The binder covers an exposed strand near the N-terminus of RaiA, a ribosome-associated translation inhibitor from Rikenellaceae, along with the loop and the start of the helix that follow. These structures and binding effects all come from computation, with nothing measured.

Target: MNVQIQSVKFDAGQQLLDFIQKKMDRLDRFVDERAGDVEVVLRLDPDSEKGNKVVVVSLHVPGSDIRVEERAFTFEEAIDNSMDVIKRQLEKAKAKFEK

Starting binder, a 67-residue minibinder: MKITFRKEKTENGYIYLLEIIYEDENGNINDEDSDYRTYYMPFPEDTPEAEAEVRRKFEKIIEKAKQ

Predicted complex (target, then binder):
């Protein structure tokens, strides 16, 4: 599974990119080879009490288009939060195709 | 529009970067008001297969940006 990361109107630091790669690589355990690439969009969005870091993670698997948006005070926290949601949706999608 | 493509070594392997920057009619780069984007594709190994896949995907992104 390949990872594509996009930053909107800013450049992501190398430590953040490495963190995202490591987290997204762990999704390989929850998908098979039929899964599409994972796309991660990083943007800054002011005016939020929950933080200004926004992450959108998108992944297409057989039977489901998974898209999760998380907001936090750091991109790393938003990524971690999205991982929990994505894993649950991947398990649901896998269960639908076992039959 | 100005397009850069490069590959950098990382702690976890390699990362391919595509940057798309809008230029005006005079070749000047619009900075804060431009809709510039940086795309990153990390790979654990620098193989000919990985580079080919990156170039194919970046070419699609570039074509879409020209619309």

The binder's third strand pairs with the target, its Tyr36, Thr38 and Tyr40 making backbone hydrogen bonds to target Lys9, Ser7 and Ile5, respectively.

The first candidate is F43Y/P44E/E53L. Binder Phe43 and Glu53 graze target Asn2, while Pro44 has no steady partner. What the trio does, by prediction, is reduce binding. No reliable pose emerges, so the cause cannot be traced, and the starting design stays.

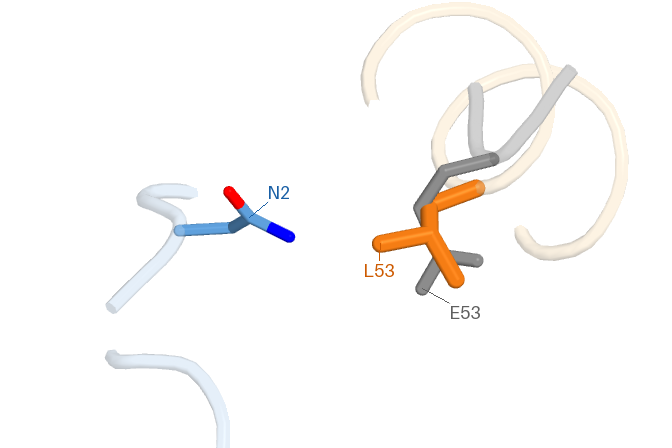
E53L, laid onto the earlier pose near target Asn2, with the old side chain gray, the new one orange and the target's residues blue. Only one of the repeated predictions is pictured each time, with dashes for its possible hydrogen bonds; the text counts only contacts that most of the models share.

E8D shortens a glutamate on the binder's first strand that brushes target Gln14. In our computational screen, it is predicted to leave binding about unchanged. Asp8 has no lasting contact, suggesting the original mattered little, and it is not kept.

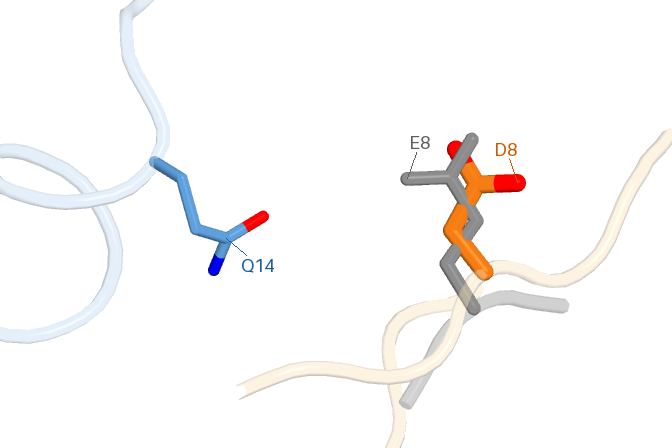
E8D beside target Gln14.

E11Q neutralizes a binder loop glutamate lying near the like-charged target Asp18. The predicted consequence is preserved binding. Gln11 finds no steady partner, and the repulsion it removes was probably mild. Glu11 stays.

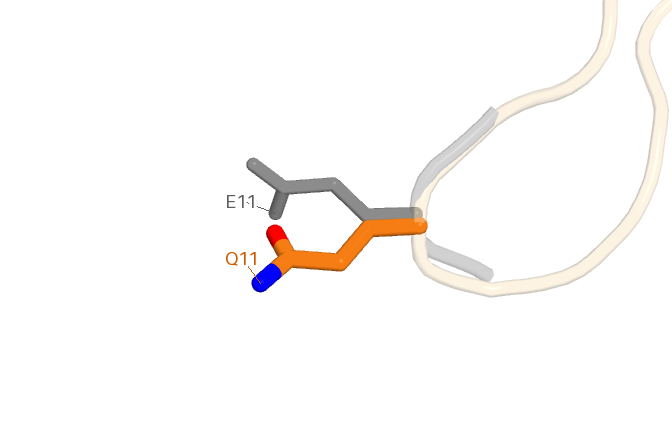
E11Q, with the old binder laid onto the new pose and no target residue close enough to draw.

P44N replaces only the binder's loop proline, which has no regular contact with the target. Built from the starting design, this variant is predicted to be the weaker binder and is dropped. Its pose is uncertain. Both candidates lacking Pro44 share that problem, so the rigid ring may help shape the loop.

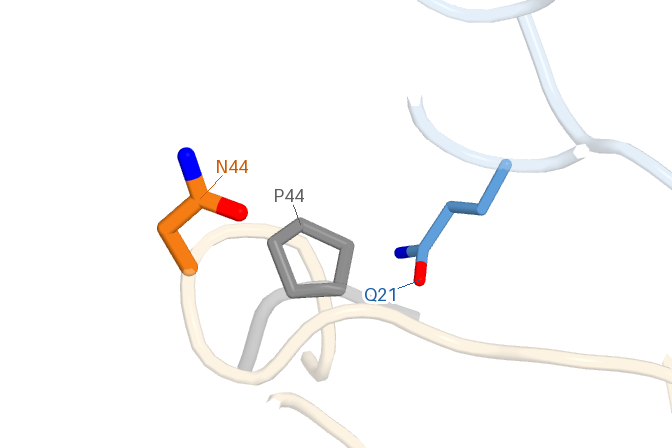
P44N, laid onto the earlier pose near target Gln21.

Next is Y40W/M41F/E53K. Binder Tyr40 packs against target Ile5, Ala12 and Leu17 and hydrogen-bonds to Ser7 and the Ala12 backbone. Binder Met41 rests on target Gln4, and Glu53 skims Asn2. After these mutations, the binder is expected to hold on more loosely, and they are discarded. With no trustworthy pose, none can be singled out.

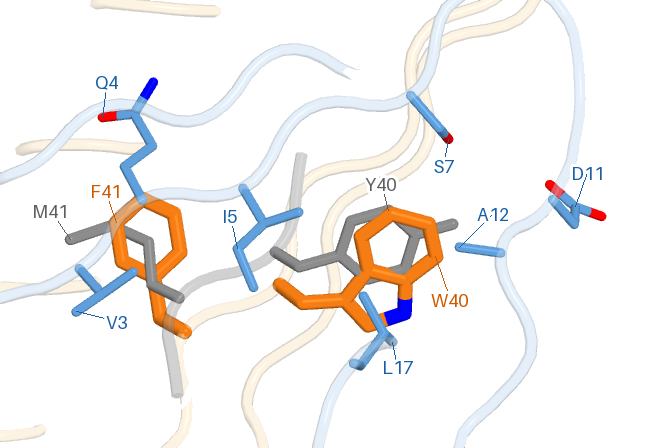
Y40W and M41F among target Gln4, Ile5, Ser7, Ala12 and Leu17.

E19R reverses a charge on the binder's second strand, close to the acidic target Asp11. What it does in the model is boost binding. Arg19 forms a salt bridge with Asp11, and turning repulsion into attraction is the likely reason. Binder Tyr40 also gains packing on target Gln6 and Ser7, while binder Arg37 loses its hydrogen bond to Gln6. This becomes the best design so far.

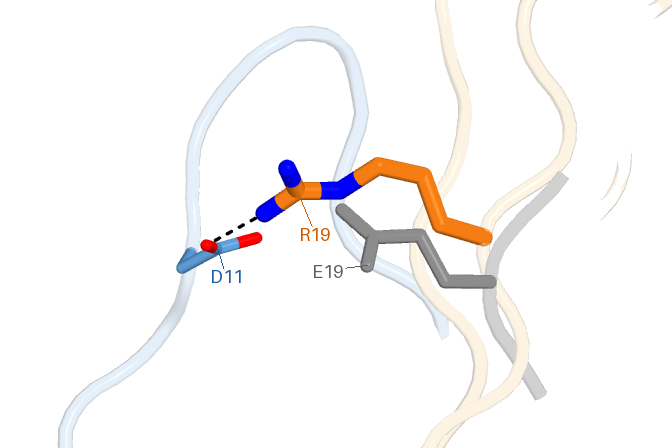
E19R facing target Asp11.

S34P/R37T/T38N follows. Binder Ser34 grazes target Lys9, Arg37 lies against target Val8, and Thr38 bonds to the target's Ser7 backbone and Asp11. Our screen predicts much stronger binding, and all three are carried forward.

Pro34 and Thr37 touch the target only lightly, and Asn38 repeats the threonine's bonds. The gains are nearby: binder Asp33 forms a salt bridge with target Lys9, and binder Tyr36 hydrogen-bonds to the side chain and backbone of target Asp11, although Tyr40 gives up its extra packing. This end of the strand may sit better, but no single mutation can be credited.

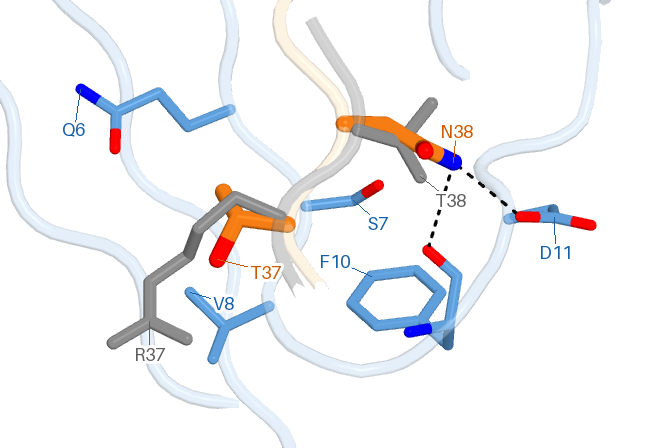
T38N and R37T along target Gln6, Ser7, Val8, Phe10 and Asp11.

I61F enlarges a binder helix residue that just reaches target Gln4. The computed consequence is weakened binding, so Ile61 stays. Phe61 does pack on Gln4, while binder Tyr36 loses its bond to the target's Asp11 backbone. These contacts offer no clear explanation.

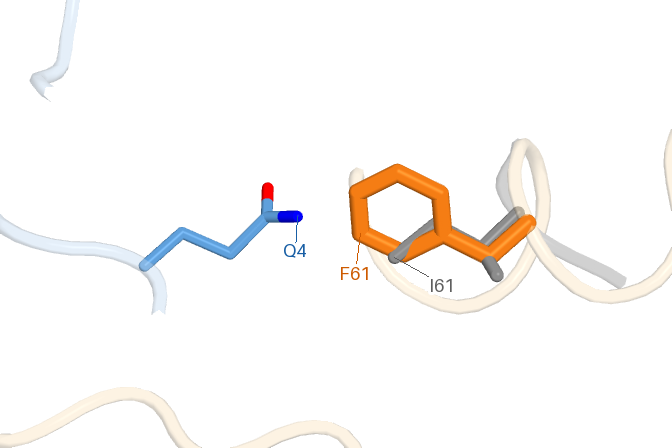
I61F beside target Gln4.

N38M removes the binder amide that hydrogen-bonds to target Asp11. Built from the best design so far, the variant is predicted to be neither stronger nor weaker, and is not adopted. Met38 loses that bond but keeps the backbone pairing with target Ser7, so the side-chain bond appears dispensable.

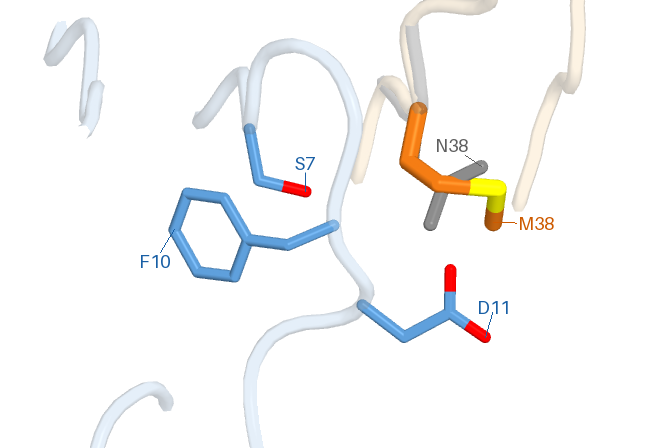
N38M near target Ser7, Phe10 and Asp11.

D35R flips the charge of a binder residue in slight contact with target Lys9. After this mutation, the modelled hold is looser, and Asp35 stays. Arg35 has no steady partner. Despite new bonds to target Gln6 and Ser7, the binder loses the salt bridge from its Asp33 to Lys9 and the bonds from its Tyr36 side chain to the target's Phe10 and Asp11 backbone. A positive charge probably suits the surroundings of Lys9 poorly.

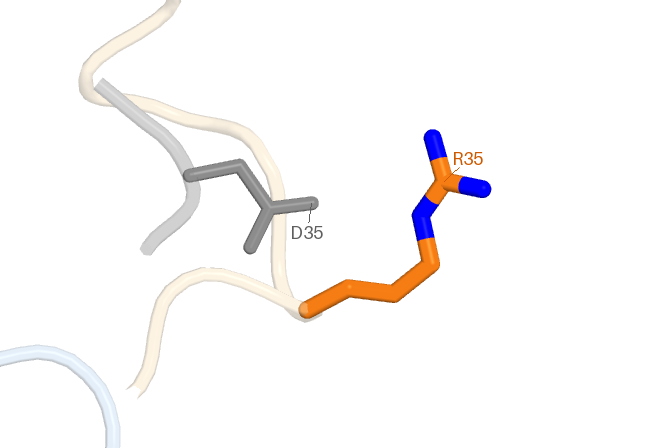
D35R, with the old binder laid onto the new pose and no target residue close enough to draw.

Y40H puts a smaller ring in place of the binder tyrosine that spans target Ile5, Ser7, Ala12 and Leu17. Its predicted effect is to reduce binding, and it is set aside. His40 bonds to the Ile5 backbone and touches Leu17, but loses the packing on Ile5 and Ala12 and the bonds to Ser7 and Ala12. It seems too short to cover this patch.

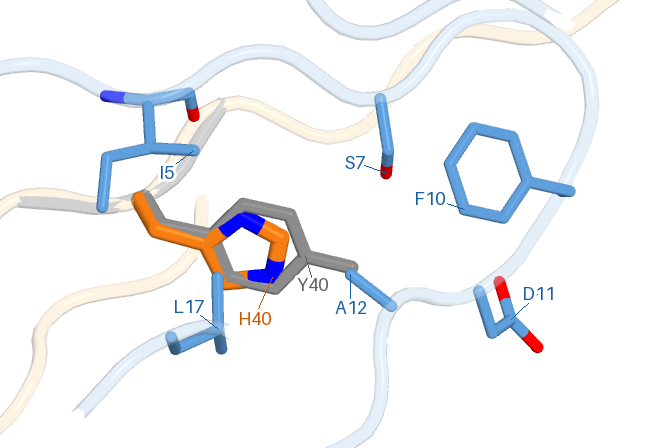
Y40H among target Ile5, Ser7, Ala12 and Leu17.

Y40W, now alone, places a larger ring among the same target residues. The screen predicts weaker binding, so Tyr40 remains. Trp40 still packs on target Ile5 and Leu17 but loses Ser7 and Ala12. Bulk apparently cannot replace a well-placed hydroxyl.

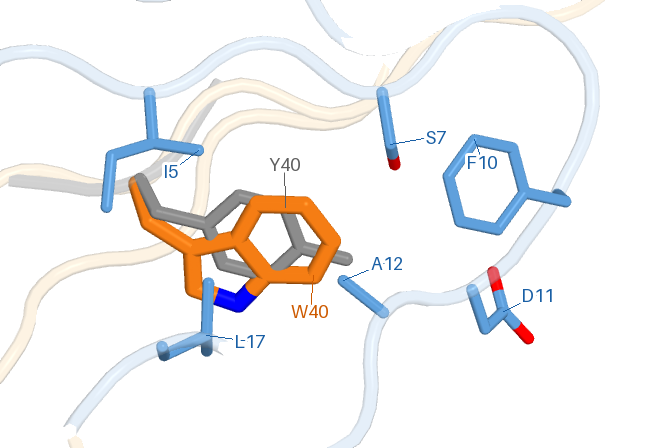
Y40W among target Ile5, Ser7, Ala12 and Leu17.

T37H alters a binder residue that lightly touches target Gln6, Ser7 and Val8. The expected consequence is preserved binding, and Thr37 is retained. His37 hydrogen-bonds to Gln6 and packs on Val8, so added contact here does not necessarily pay.

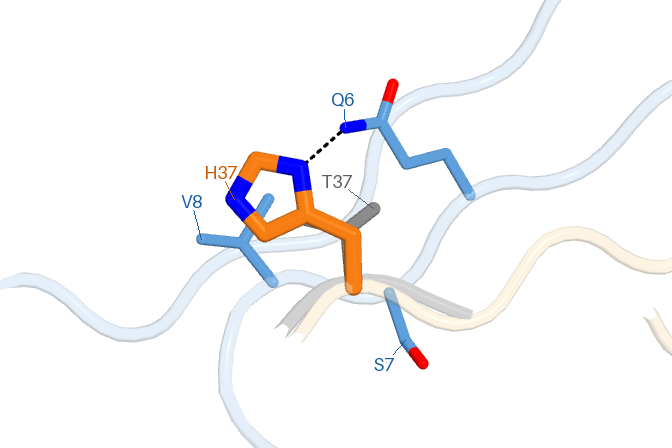
T37H across from target Gln6, Ser7 and Val8.

P42L changes a proline late in the binder's third strand, currently against target Val3 and Gln21. This variant is predicted to be by far the stronger binder, and becomes the best design so far. Leu42 packs on Leu17, Asp18 and Gln21 of the target helix, probably burying more nonpolar surface. Elsewhere, binder Asn12 bonds to target Asp18, binder Ile15 packs on target Gln14, and binder Glu53 on target Asn2. Binder Tyr36 loses its bond to the target's Asp11 backbone, which is evidently not essential.

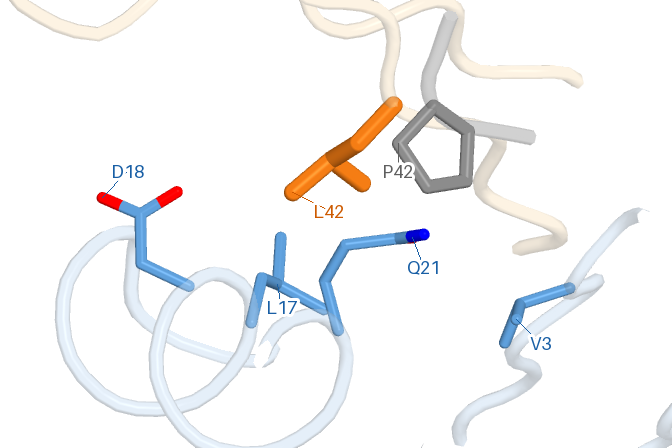
P42L near target Val3, Leu17, Asp18 and Gln21.

L42D puts an acid where that leucine meets target Leu17, Asp18 and Gln21. After it, the binder is predicted to hold on far more loosely, so Leu42 stays. Asp42 still touches Gln21 but leaves Leu17 and sits near the like-charged Asp18. Lost packing and repulsion probably add up, and the salt bridge from binder Arg56 to target Asp37 also disappears.

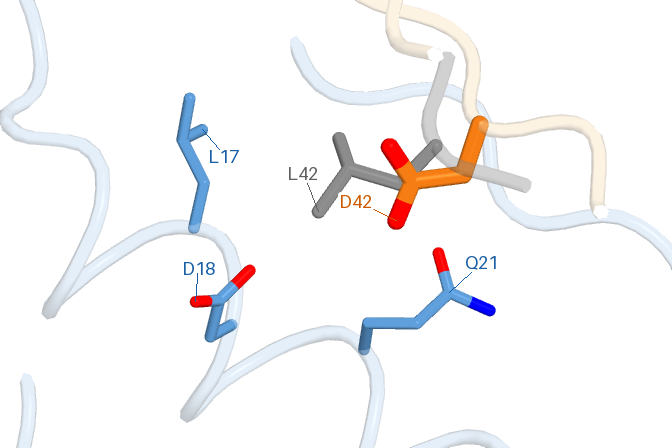
L42D against target Leu17, Asp18 and Gln21.

Y40W/M41V/I61T changes the binder's central tyrosine along with Met41 and Ile61, both packed on target Gln4. What the set does, as modelled, is reduce binding, and it is dropped. Val41 still touches Gln4, and Thr61 hydrogen-bonds to it. Trp40 reaches target Ser7 and Ala12 this time, yet again lacks the bond to the Ala12 backbone. That fits the earlier substitutions of Tyr40, though the other mutations may contribute.

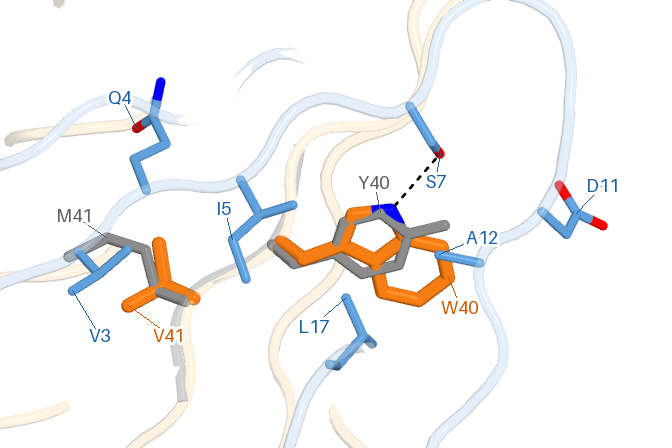
Y40W and M41V near target Gln4, Ile5, Ser7, Asp11, Ala12 and Leu17.

In E11T/N38H/K57Y, binder Glu11 starts out brushing target Gln14, Asn38 bonded to target Ser7 and Asp11, and Lys57 salt-bridged to target Asp37. Our screen predicts weakened binding, and the set is not kept. Thr11 and His38 maintain the old contacts. Tyr57 gives up the salt bridge and packs on target Gln4, which binder Met41 and Ile61 no longer touch. That exchange is a plausible cause, but it is not tested alone.

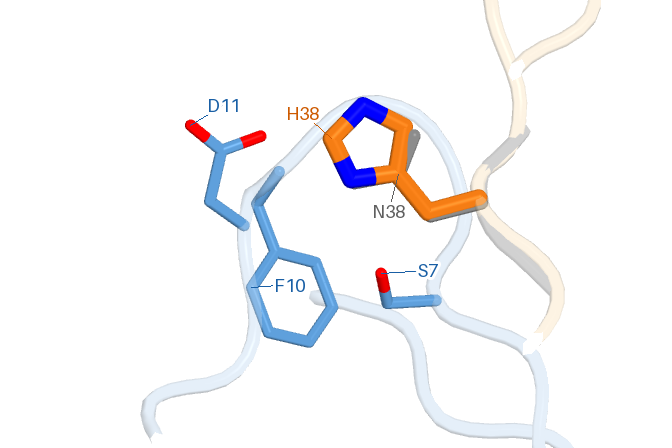
N38H near target Ser7, Phe10 and Asp11.

E53L by itself replaces a binder glutamate that now hydrogen-bonds to and packs on target Asn2, close to the like-charged target Asp37. The predicted consequence is preserved binding, so Glu53 stays. Leu53 keeps the packing, while the salt bridge from binder Arg56 to Asp37 is lost. Relief from repulsion may offset the missing bonds.

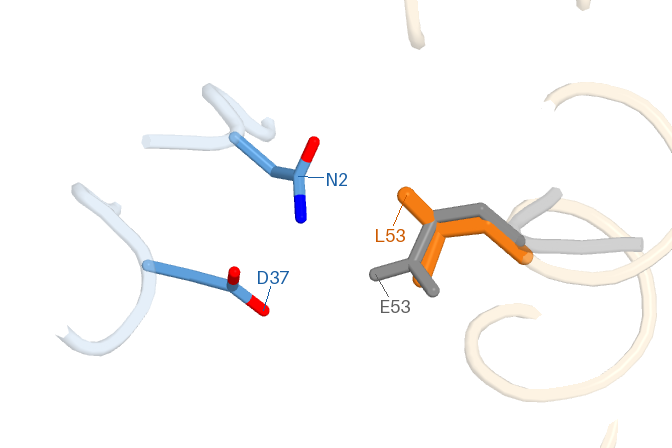
E53L near target Asn2 and Asp37.

The best design overall carries E19R/S34P/R37T/T38N/P42L. It has a confidently modelled interface and is predicted to bind far better than the start.

Final binder: MKITFRKEKTENGYIYLLRIIYEDENGNINDEDPDYTNYYMLFPEDTPEAEAEVRRKFEKIIEKAKQ

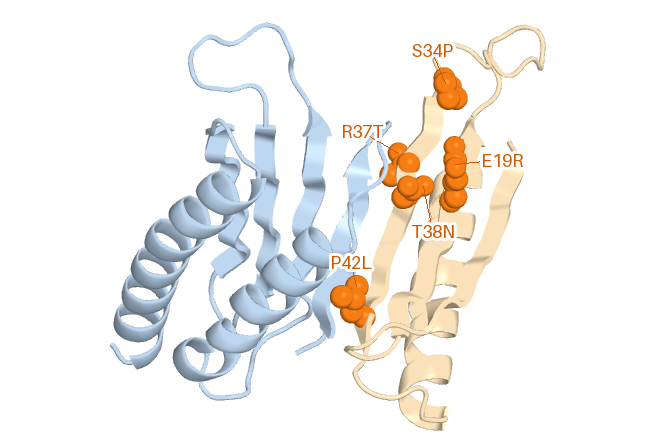
The final complex, with the target pale blue, the binder pale orange and the side chains that differ from the start as orange spheres.

The predictions favor a binder whose positions 36, 38 and 40 pair backbones with target Lys9, Ser7 and Ile5. Tyrosine suits binder position 40, where its ring covers target Ile5, Ala12 and Leu17 and its hydroxyl can reach Ser7 and the Ala12 backbone. Position 42 favors a nonpolar side chain such as leucine against the target helix. Binder Tyr36 lines the target's loop, while positions 37 and 38 tolerate some variety.

Around this core, the predictions favor complementary charge: binder Asp33 by target Lys9, and binder Arg56 and Lys57 by target Asp37. Arginine is preferred to glutamate at binder position 19, although its bridge to target Asp11 is not among the final contacts. The binder changes to avoid are an acid at 42, arginine at 35, histidine or tryptophan at 40, phenylalanine at 61 and, probably, loss of Pro44.